Side-chain replacements in a nanobody directed at polyhydroxyalkanoic acid synthase

The target was polyhydroxyalkanoic acid synthase from unclassified Xanthomonadales.

Target sequence: MATWTVSRSSNRPGGFWHDRRVRSQTGTTMSQISIIRKHDKSMKAAKSAVNKVAAAIAKKFSVEHQWEDNILHFSRSGVDGHIALSQGQVEVHVKLGFLLMFIREPVATEIERVLDKEFG

Starting nanobody, numbered sequentially along the chain: QVQLVESGGGLVQAGGSLRLSCAASGRTFGDLNFGWFRQAPGKERDIVAAIRARDGRTYYADSVKGRFTISRDNAKNTVYLQMNSLKPEDTAVYYCNAAGIDSGTGGLINSWGQGTQVTVSS

Predicted complex (target, then binder):
């Protein structure tokens, strides 16, 4: 069950297959955000915290999101990302479309803010 | 969201010039980065030129440097692409893209126009 799960947008209009434009654009830029934090929560409490982070990101950035195991995927036109949760660690990875790379820092800062609020 | 309407496309002979316009509706024009992209038949949509909101810095694909100029007019809420020395390989549908963060809501904007056809005959 490969690519549609990673590219959940191919099963939803205007999603990750729209991100082929992002893929063709990423060959020219550093358009990625990676944020890693340690946590001491139980997995149940950590998933609750990730749900709050995801809700805040969805509200602010108008992304759709879905869990697959311990990875929450989120996307919209020009944004493809995930939150990977494990015991003791949470990781957020985001790829941005070409014009959105100009606001990479504000986007990363907002994600850090929300992540630290729920995991800090 | 921001609505974008492109105009100015058409048929032109090689060596000629066209000026594309992208009219933006909405109060957030000054906050947005703008770009012109193009898509030729059977090809992916590629960046042509971009202008950053924060400082007006411009970016150009190598294939258009020195021939195309992106500019913006905040009073008219309009972004332009001046295309000079046109070549048949510039033939494509040209799309305007606006992206950024709405300073009023903090929300993410990534809007596209419907496109305007540019055809360069040899």
């Amino acid at each position: 069950m490969a690519t549609w799960t990673v590219s959940r947008s191919s099963n939803r209009p205007g999603g990750f297959w729209h991100d082929r434009r992002v893929r063709s654009q990423t060959g020219t830029t550093m358009s990625q955000i990676s944020i890693i934090r340690k946590h001491d929560k139980s997995m149940k409490a950590a998933k609750s915290a990730v749900n709050k982070v995801a809700a805040a990101i969805a509200k602010k950035f108008s992304v759709e999101h879905q869990w697959e195991d311990n990875i929450l995927h989120f996307s919209r036109s020009g944004v493809d990302g995930h939150i990977a949760l494990s015991q003791g660690q949470v990781e957020v990875h985001v790829k941005l479309g070409f014009l959105l790379m100009f606001i990479r820092e504000p986007v990363a800062t907002e994600i850090e803010r929300v992540l630290d609020k729920e995991f800090g | 969201q921001v609505q974008l309407v492109e105009s100015g496309g058409g048929l032109v002979q090689a060596g000629g010039s066209l000026r594309l316009s992208c009219a933006a509706s909405g109060r957030t024009f000054g906050d947005l980065n703008f770009g012109w992209f193009r898509q030729a038949p059977g090809k992916e949509r590629d960046i042509v030129a971009a202008i950053r909101a924060r400082d007006g810095r411009t970016y150009y694909a190598d294939s258009v440097k020195g021939r195309f100029t992106i500019s913006r007019d905040n009073a008219k809420n309009t972004v332009y692409l001046q295309m000079n020395s046109l070549k048949p390989e510039d033939t494509a549908v040209y799309y305007c893209n606006a992206a950024g963060i709405d300073s009023g809501t903090g929300g993410l904007i990534n809007s596209w126009g419907q496109g305007t056809q540019v055809t360069v005959s040899s």

All structures, and all gains, losses and neutral effects described here, were computational estimates rather than measurements.

1. Binder Asn110, a CDR3 residue hydrogen-bonded to the side chain and backbone of target Ser77, was changed to Asp. With this replacement, the modelled complex appeared more stable than the starting one, and the variant became the best design so far. In a shifted pose, Asp110 bonded to and lay against target Ser77 and bonded to the Gly78 backbone, while binder Asn33 gained packing against target Leu99 and a hydrogen bond to its backbone. A carboxylate probably suited this target loop because it can accept bonds from both hydroxyl and backbone NH groups.

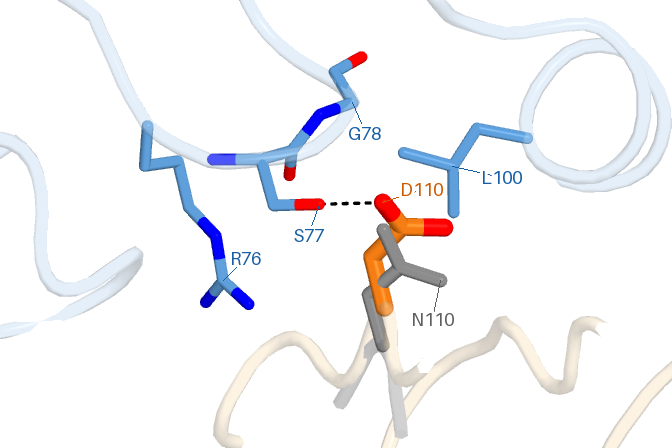
Asn110 to Asp beside target Arg76, Ser77, Gly78 and Leu100, with the old side chain gray, the new one orange and target residues blue. Dashes in these pictures mark polar contacts in a single prediction; the text goes by what most predictions agree on, which may be fewer bonds.

2. Asn97 to Ile and Ala99 to Leu were combined in CDR3, where both original residues touched target Leu99 and the alanine also met target Leu100. The variant was predicted to lose much of its affinity. It could not be placed reliably on the target, so contacts offered no explanation, although crowding by the larger leucine was one possibility.

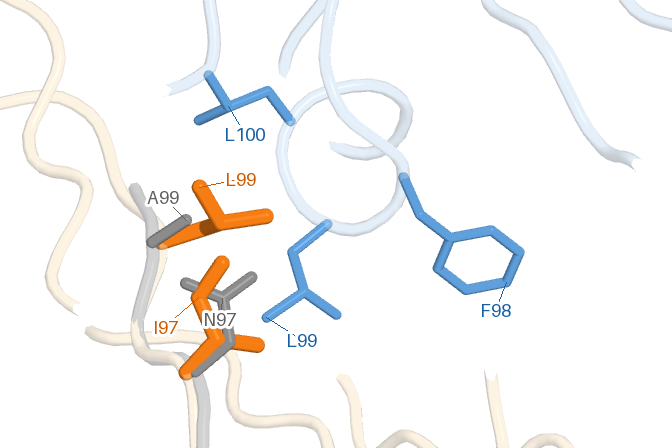
Ala99 to Leu and Asn97 to Ile, laid onto the earlier pose, with target Phe98, Leu99 and Leu100.

3. Arg52 to Leu altered a CDR2 residue resting on target Phe102, and Ser103 to Asn a CDR3 residue with no lasting target contact. Predicted binding improved, and both replacements were carried forward with Asp110. Leu52 still met target Phe102, and Asn103 remained unengaged. As the pose shifted, the Asp110 backbone gained a bond to target Arg76, while binder Asn33 and Leu108 stopped packing against target Phe102 and Arg76, respectively. Leucine may have suited an aromatic neighbor better than charged arginine did, but neither replacement was tested alone.

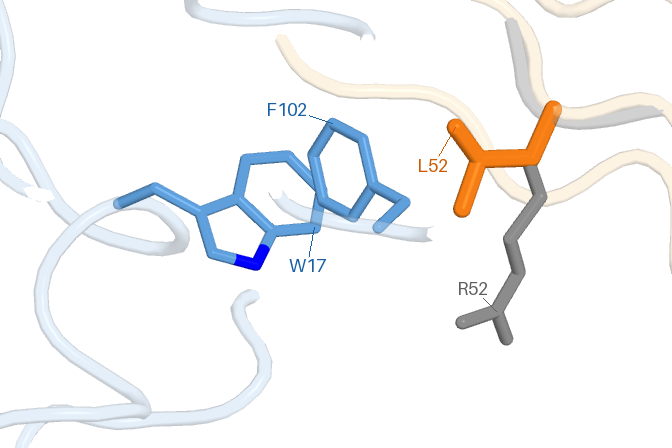
Arg52 to Leu near target Trp17 and Phe102, with the old binder laid onto the new pose.

4. Arg57 to Tyr in CDR2 was paired with Leu108 to Arg in CDR3. Arg57 had no consistent partner, whereas Leu108 lay against target Phe61 and Leu100 and bonded through its backbone to target Arg76. The complex was expected to be far looser than with the best design so far. The binder adopted a different pose, with Tyr57 against target Lys60, Phe61 and Ile103, and Arg108 only grazing target Phe98. Placing a charge at a hydrophobic contact was a plausible cause, though the tyrosine could also have contributed.

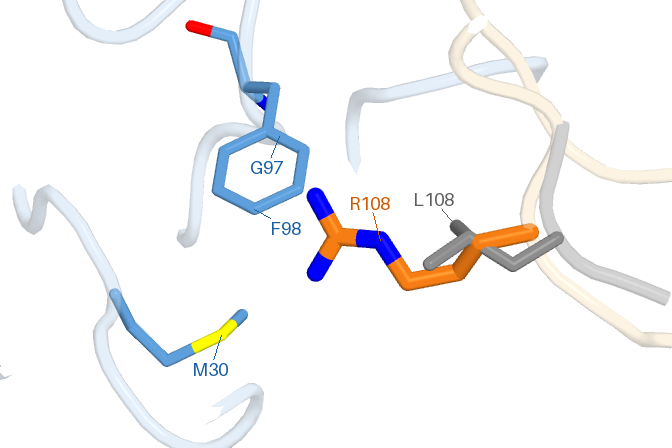
Leu108 to Arg with target Met30, Gly97 and Phe98, the old binder laid onto the new pose.

5. Phe34 to Trp in CDR1 accompanied Gly100 to Asp in CDR3. The phenylalanine had lightly touched target Leu99, and the glycine target Leu100 and Ile103. Carrying both, the modelled complex appeared far less stable. In a shifted pose, Trp34 still brushed target Leu99 and Asp100 brushed only target Ile103, while binder Ile101 and Leu108 gained packing against target Val107 and Arg76, respectively. A charge beside nonpolar residues, or the bulk of tryptophan, may have outweighed those gains.

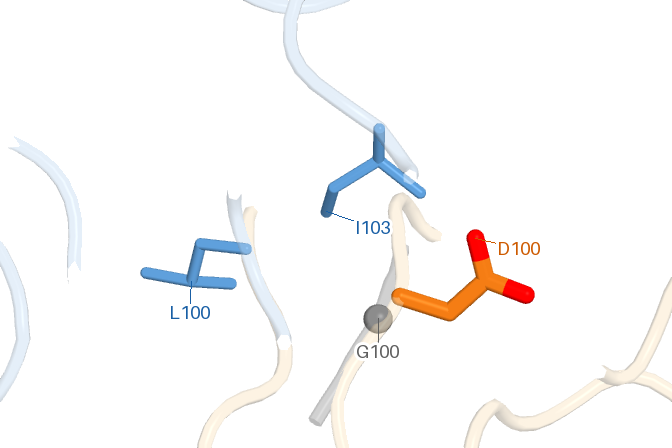
Gly100 to Asp beside target Leu100 and Ile103.

6. Thr58 to Tyr and Tyr59 to Leu in CDR2 were joined by Leu108 to Lys. Thr58 had no regular contact, Tyr59 rested on target Trp17 and Phe98, and Leu108 on target Phe61 and Leu100. The variant was predicted to suffer a large loss of affinity, and no dependable pose emerged. The result was again consistent with a positive charge being unsuitable at binder position 108, but the CDR2 changes could have mattered as well.

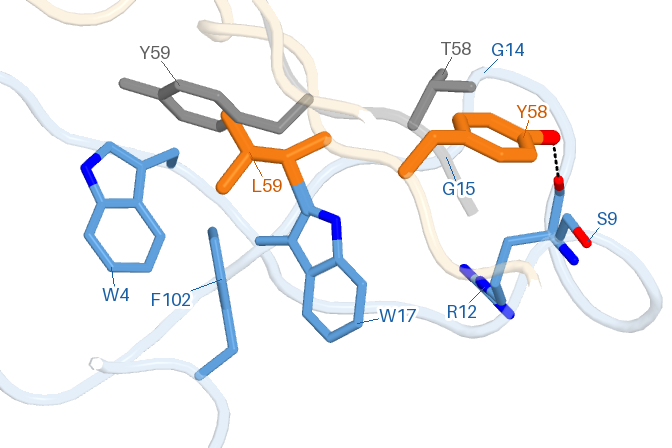
Tyr59 to Leu and Thr58 to Tyr, with target residues including Trp4, Trp17 and Phe102.

7. Tyr59 to Phe was combined with the CDR3 replacements Asn97 to Arg and Gly106 to Leu. The tyrosine had contacted target Trp17 and Phe98, the asparagine target Leu99, and the glycine, faintly, target Lys60. Computed binding deteriorated sharply. Phe59 moved to target Trp4, Val6 and Phe102, Arg97 stayed on target Leu99, and Leu106 met target Lys60. Binder Asp110, however, lost its bonds to target Arg76 and Gly78 and its packing against Ser77, suggesting that the new contacts did not compensate for disturbing this loop.

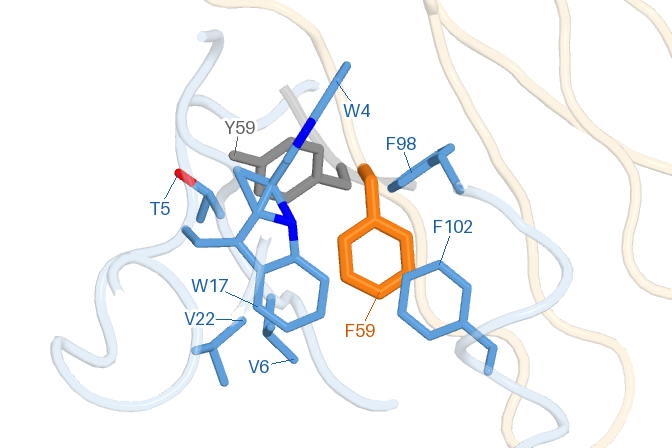
Tyr59 to Phe, with target residues including Trp4, Val6, Trp17, Phe98 and Phe102.

8. Asn97 to Ser shortened a side chain lying on target Leu99, and Gly107 to Asp altered a CDR3 residue that skimmed target Lys60. The predicted complex was looser than with the best design so far. Ser97 scarcely reached target Leu99, although binder Phe37 now met it, and Asp107 had no stable partner. Reduced packing at position 97 may have contributed, and the added acid formed no lasting salt bridge with the lysine.

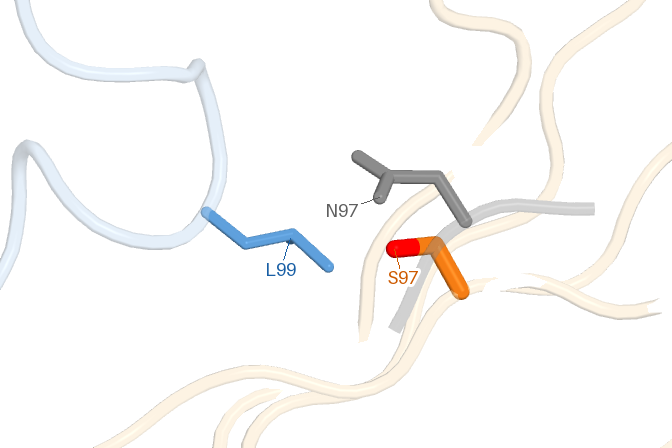
Asn97 to Ser beside target Leu99.

9. Ile109 to Gln and Asp110 to Leu were made in CDR3. Ile109 had marginal contact with target Arg76 and Leu100, and Asp110 bonded to target Arg76, Ser77 and Gly78. With this pair, the modelled complex appeared much less stable. Gln109 made no persistent contact, and Leu110 kept the backbone bond to target Arg76 and packed against it, while the binder Leu108 backbone switched from target Arg76 to Lys60. A leucine side chain cannot form hydrogen bonds, so losing those to target Ser77 and Gly78 probably contributed.

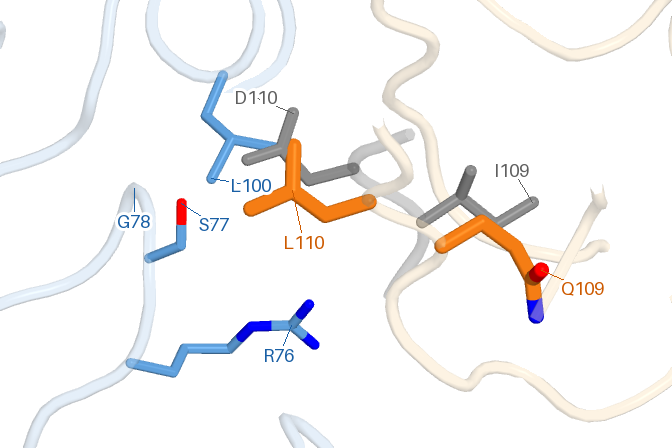
Asp110 to Leu and Ile109 to Gln with target Arg76, Ser77, Gly78 and Leu100.

10. Leu108 to Ile changed the residue on target Phe61 and Leu100, and Asp110 to Phe the one bonded to the target loop from Arg76 to Gly78. The variant was expected to lose affinity heavily. Ile108 preserved the leucine's contacts, whereas Phe110 lay against target Ser77, Gly78, Gly97 and Leu100 without hydrogen bonds. This again suggested that the loop preferred a polar partner, although a cost from the branching of isoleucine could not be excluded.

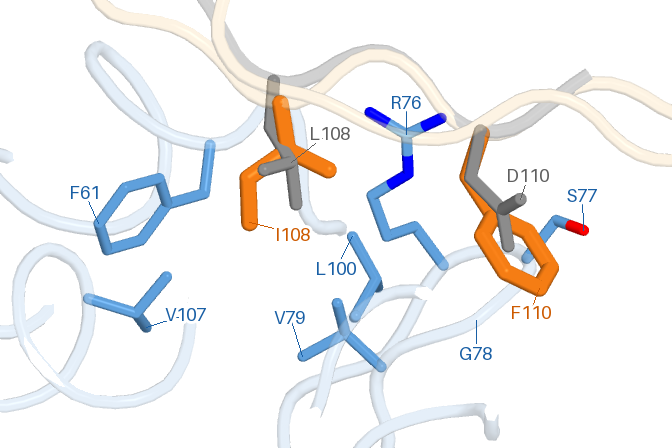
Leu108 to Ile and Asp110 to Phe, with target residues including Phe61, Arg76, Ser77, Gly78 and Leu100.

11. Asn33 to Asp in CDR1 and Asn97 to Glu replaced two residues touching target Leu99, the first also bonded to its backbone. Predicted binding deteriorated. Both acids still touched that leucine, but the bond was gone. In the shifted pose, CDR3 gained contacts with target Lys60 and Pro106, while binder Ala99 left target Leu100, and binder Leu108 and Asp110 lost bonds to target Arg76 and Ser77, respectively. Unlike asparagine, a carboxylate cannot donate a hydrogen bond, and two charges beside a leucine were probably costly to desolvate.

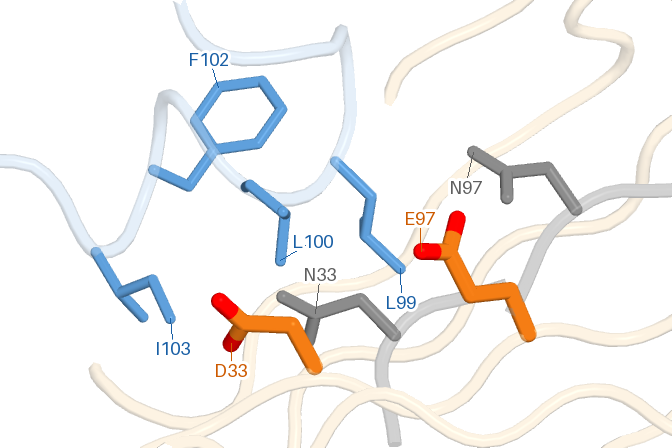
Asn33 to Asp and Asn97 to Glu with target Leu99, Leu100, Phe102 and Ile103.

12. Leu52 to Ile, Thr58 to Ile and Gly100 to Leu were introduced together. Leu52 had rested on target Phe102, Thr58 was unengaged, and Gly100 grazed target Leu100 and Ile103. The complex was computed to be far looser than with the best design so far. Contacts at all three positions were essentially unchanged and did not explain the loss. The pose did shift, and among other changes the binder Asp110 backbone exchanged its bond to target Arg76 for one to Ser77.

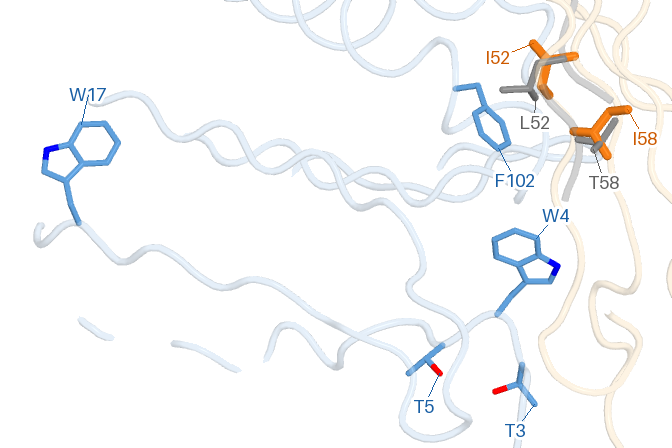
Leu52 to Ile and Thr58 to Ile with target Thr3, Trp4, Thr5, Trp17 and Phe102.

13. Asn33 to Pro was made alone, at the residue that touched target Leu99 and bonded to its backbone. Carrying proline, the modelled complex appeared less stable. Pro33 kept the packing but not the bond, and binder Asp110 lost its backbone bond to target Arg76. As with Asp33, the absence of a hydrogen-bond donor was a likely factor, perhaps compounded here by a stiffer backbone.

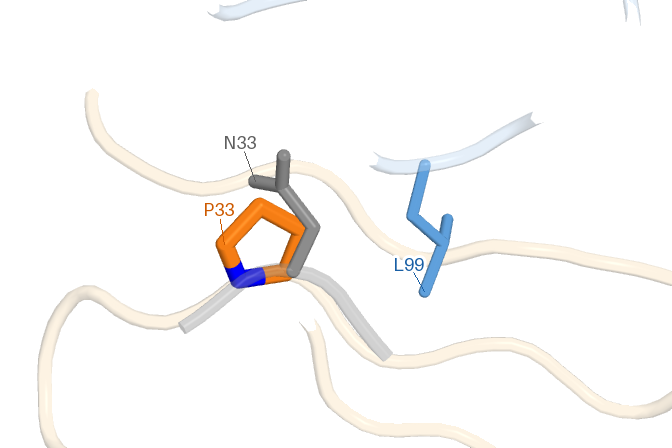
Asn33 to Pro beside target Leu99, with the old binder laid onto the new pose.

14. Thr58 to Asn altered a CDR2 residue without sustained target contact. The variant was predicted to keep about the affinity of the best design so far, and was not carried forward. Although the pose shifted, Asn58 was equally unengaged, which probably explained why this polar exchange mattered little.

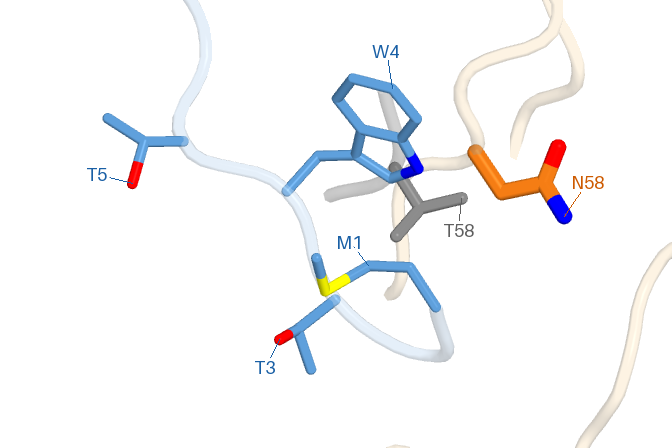
Thr58 to Asn with target Met1, Thr3, Trp4 and Thr5.

15. Ile101 to Phe, Gly107 to Val and Ile109 to Val were combined in CDR3. Ile101 had packed against target Ile103, while Gly107 brushed target Lys60 and Ile109 brushed target Arg76 and Leu100. Predicted binding improved, and all three were retained. Phe101 spanned target Lys60, Phe61, Ile103 and Val107, whereas both new valines touched the target only lightly. The backbones of binder Gly106 and Leu108 gained bonds to target Lys60, and Asp110 lost its bond to target Gly78. The aromatic ring may have filled the space between two target helices, though its effect was not separated from that of the valines.

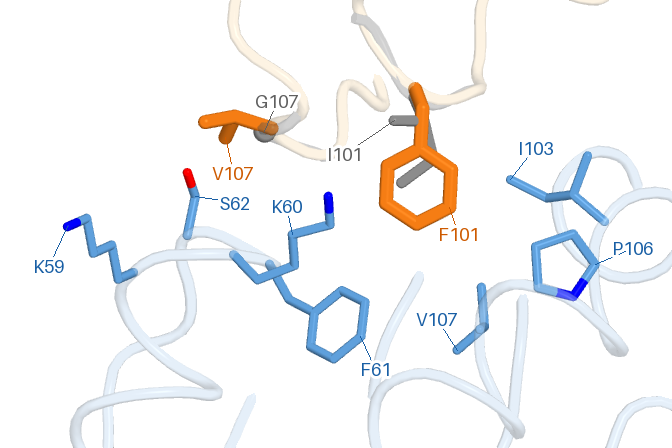
Ile101 to Phe and Gly107 to Val, with target residues including Lys60, Phe61, Ile103 and Val107, the old binder laid onto the new pose.

The best design overall was variant 15, which included the replacements of variants 1 and 3. It had a confidently modelled interface and was predicted to bind far better than the starting nanobody.

Final sequence: QVQLVESGGGLVQAGGSLRLSCAASGRTFGDLNFGWFRQAPGKERDIVAAILARDGRTYYADSVKGRFTISRDNAKNTVYLQMNSLKPEDTAVYYCNAAGFDNGTGVLVDSWGQGTQVTVSS

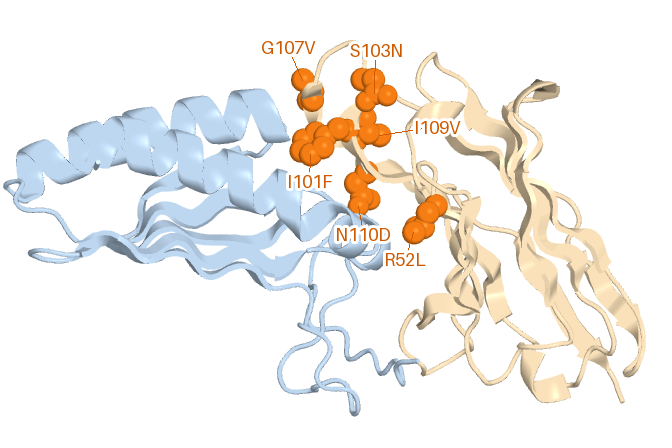
The whole final complex, with the target pale blue, the binder pale orange and side chains that differ from the start as orange spheres.

The predictions favored largely nonpolar cover for the target's helices: binder Phe37 and Ile47 on target Phe98, Leu52 on target Phe102, a small Ala99 on target Leu99 and Leu100, and an aromatic Phe101 and aliphatic Leu108 around target Phe61. They also favored specific polar partners, namely Asp110 at the target Ser77 loop, a donor such as Asn33 for the target Leu99 backbone, neutral Asn97 beside that leucine, and CDR3 backbone bonds to target Lys60 and Arg76. Of these preferences, only Asp110 and Asn33 were supported by single replacements. The predictions disfavored Pro33 and combinations containing a hydrophobic residue at binder position 110, a positive charge at 108, or any tested substitute for binder Asn97 or Gly100.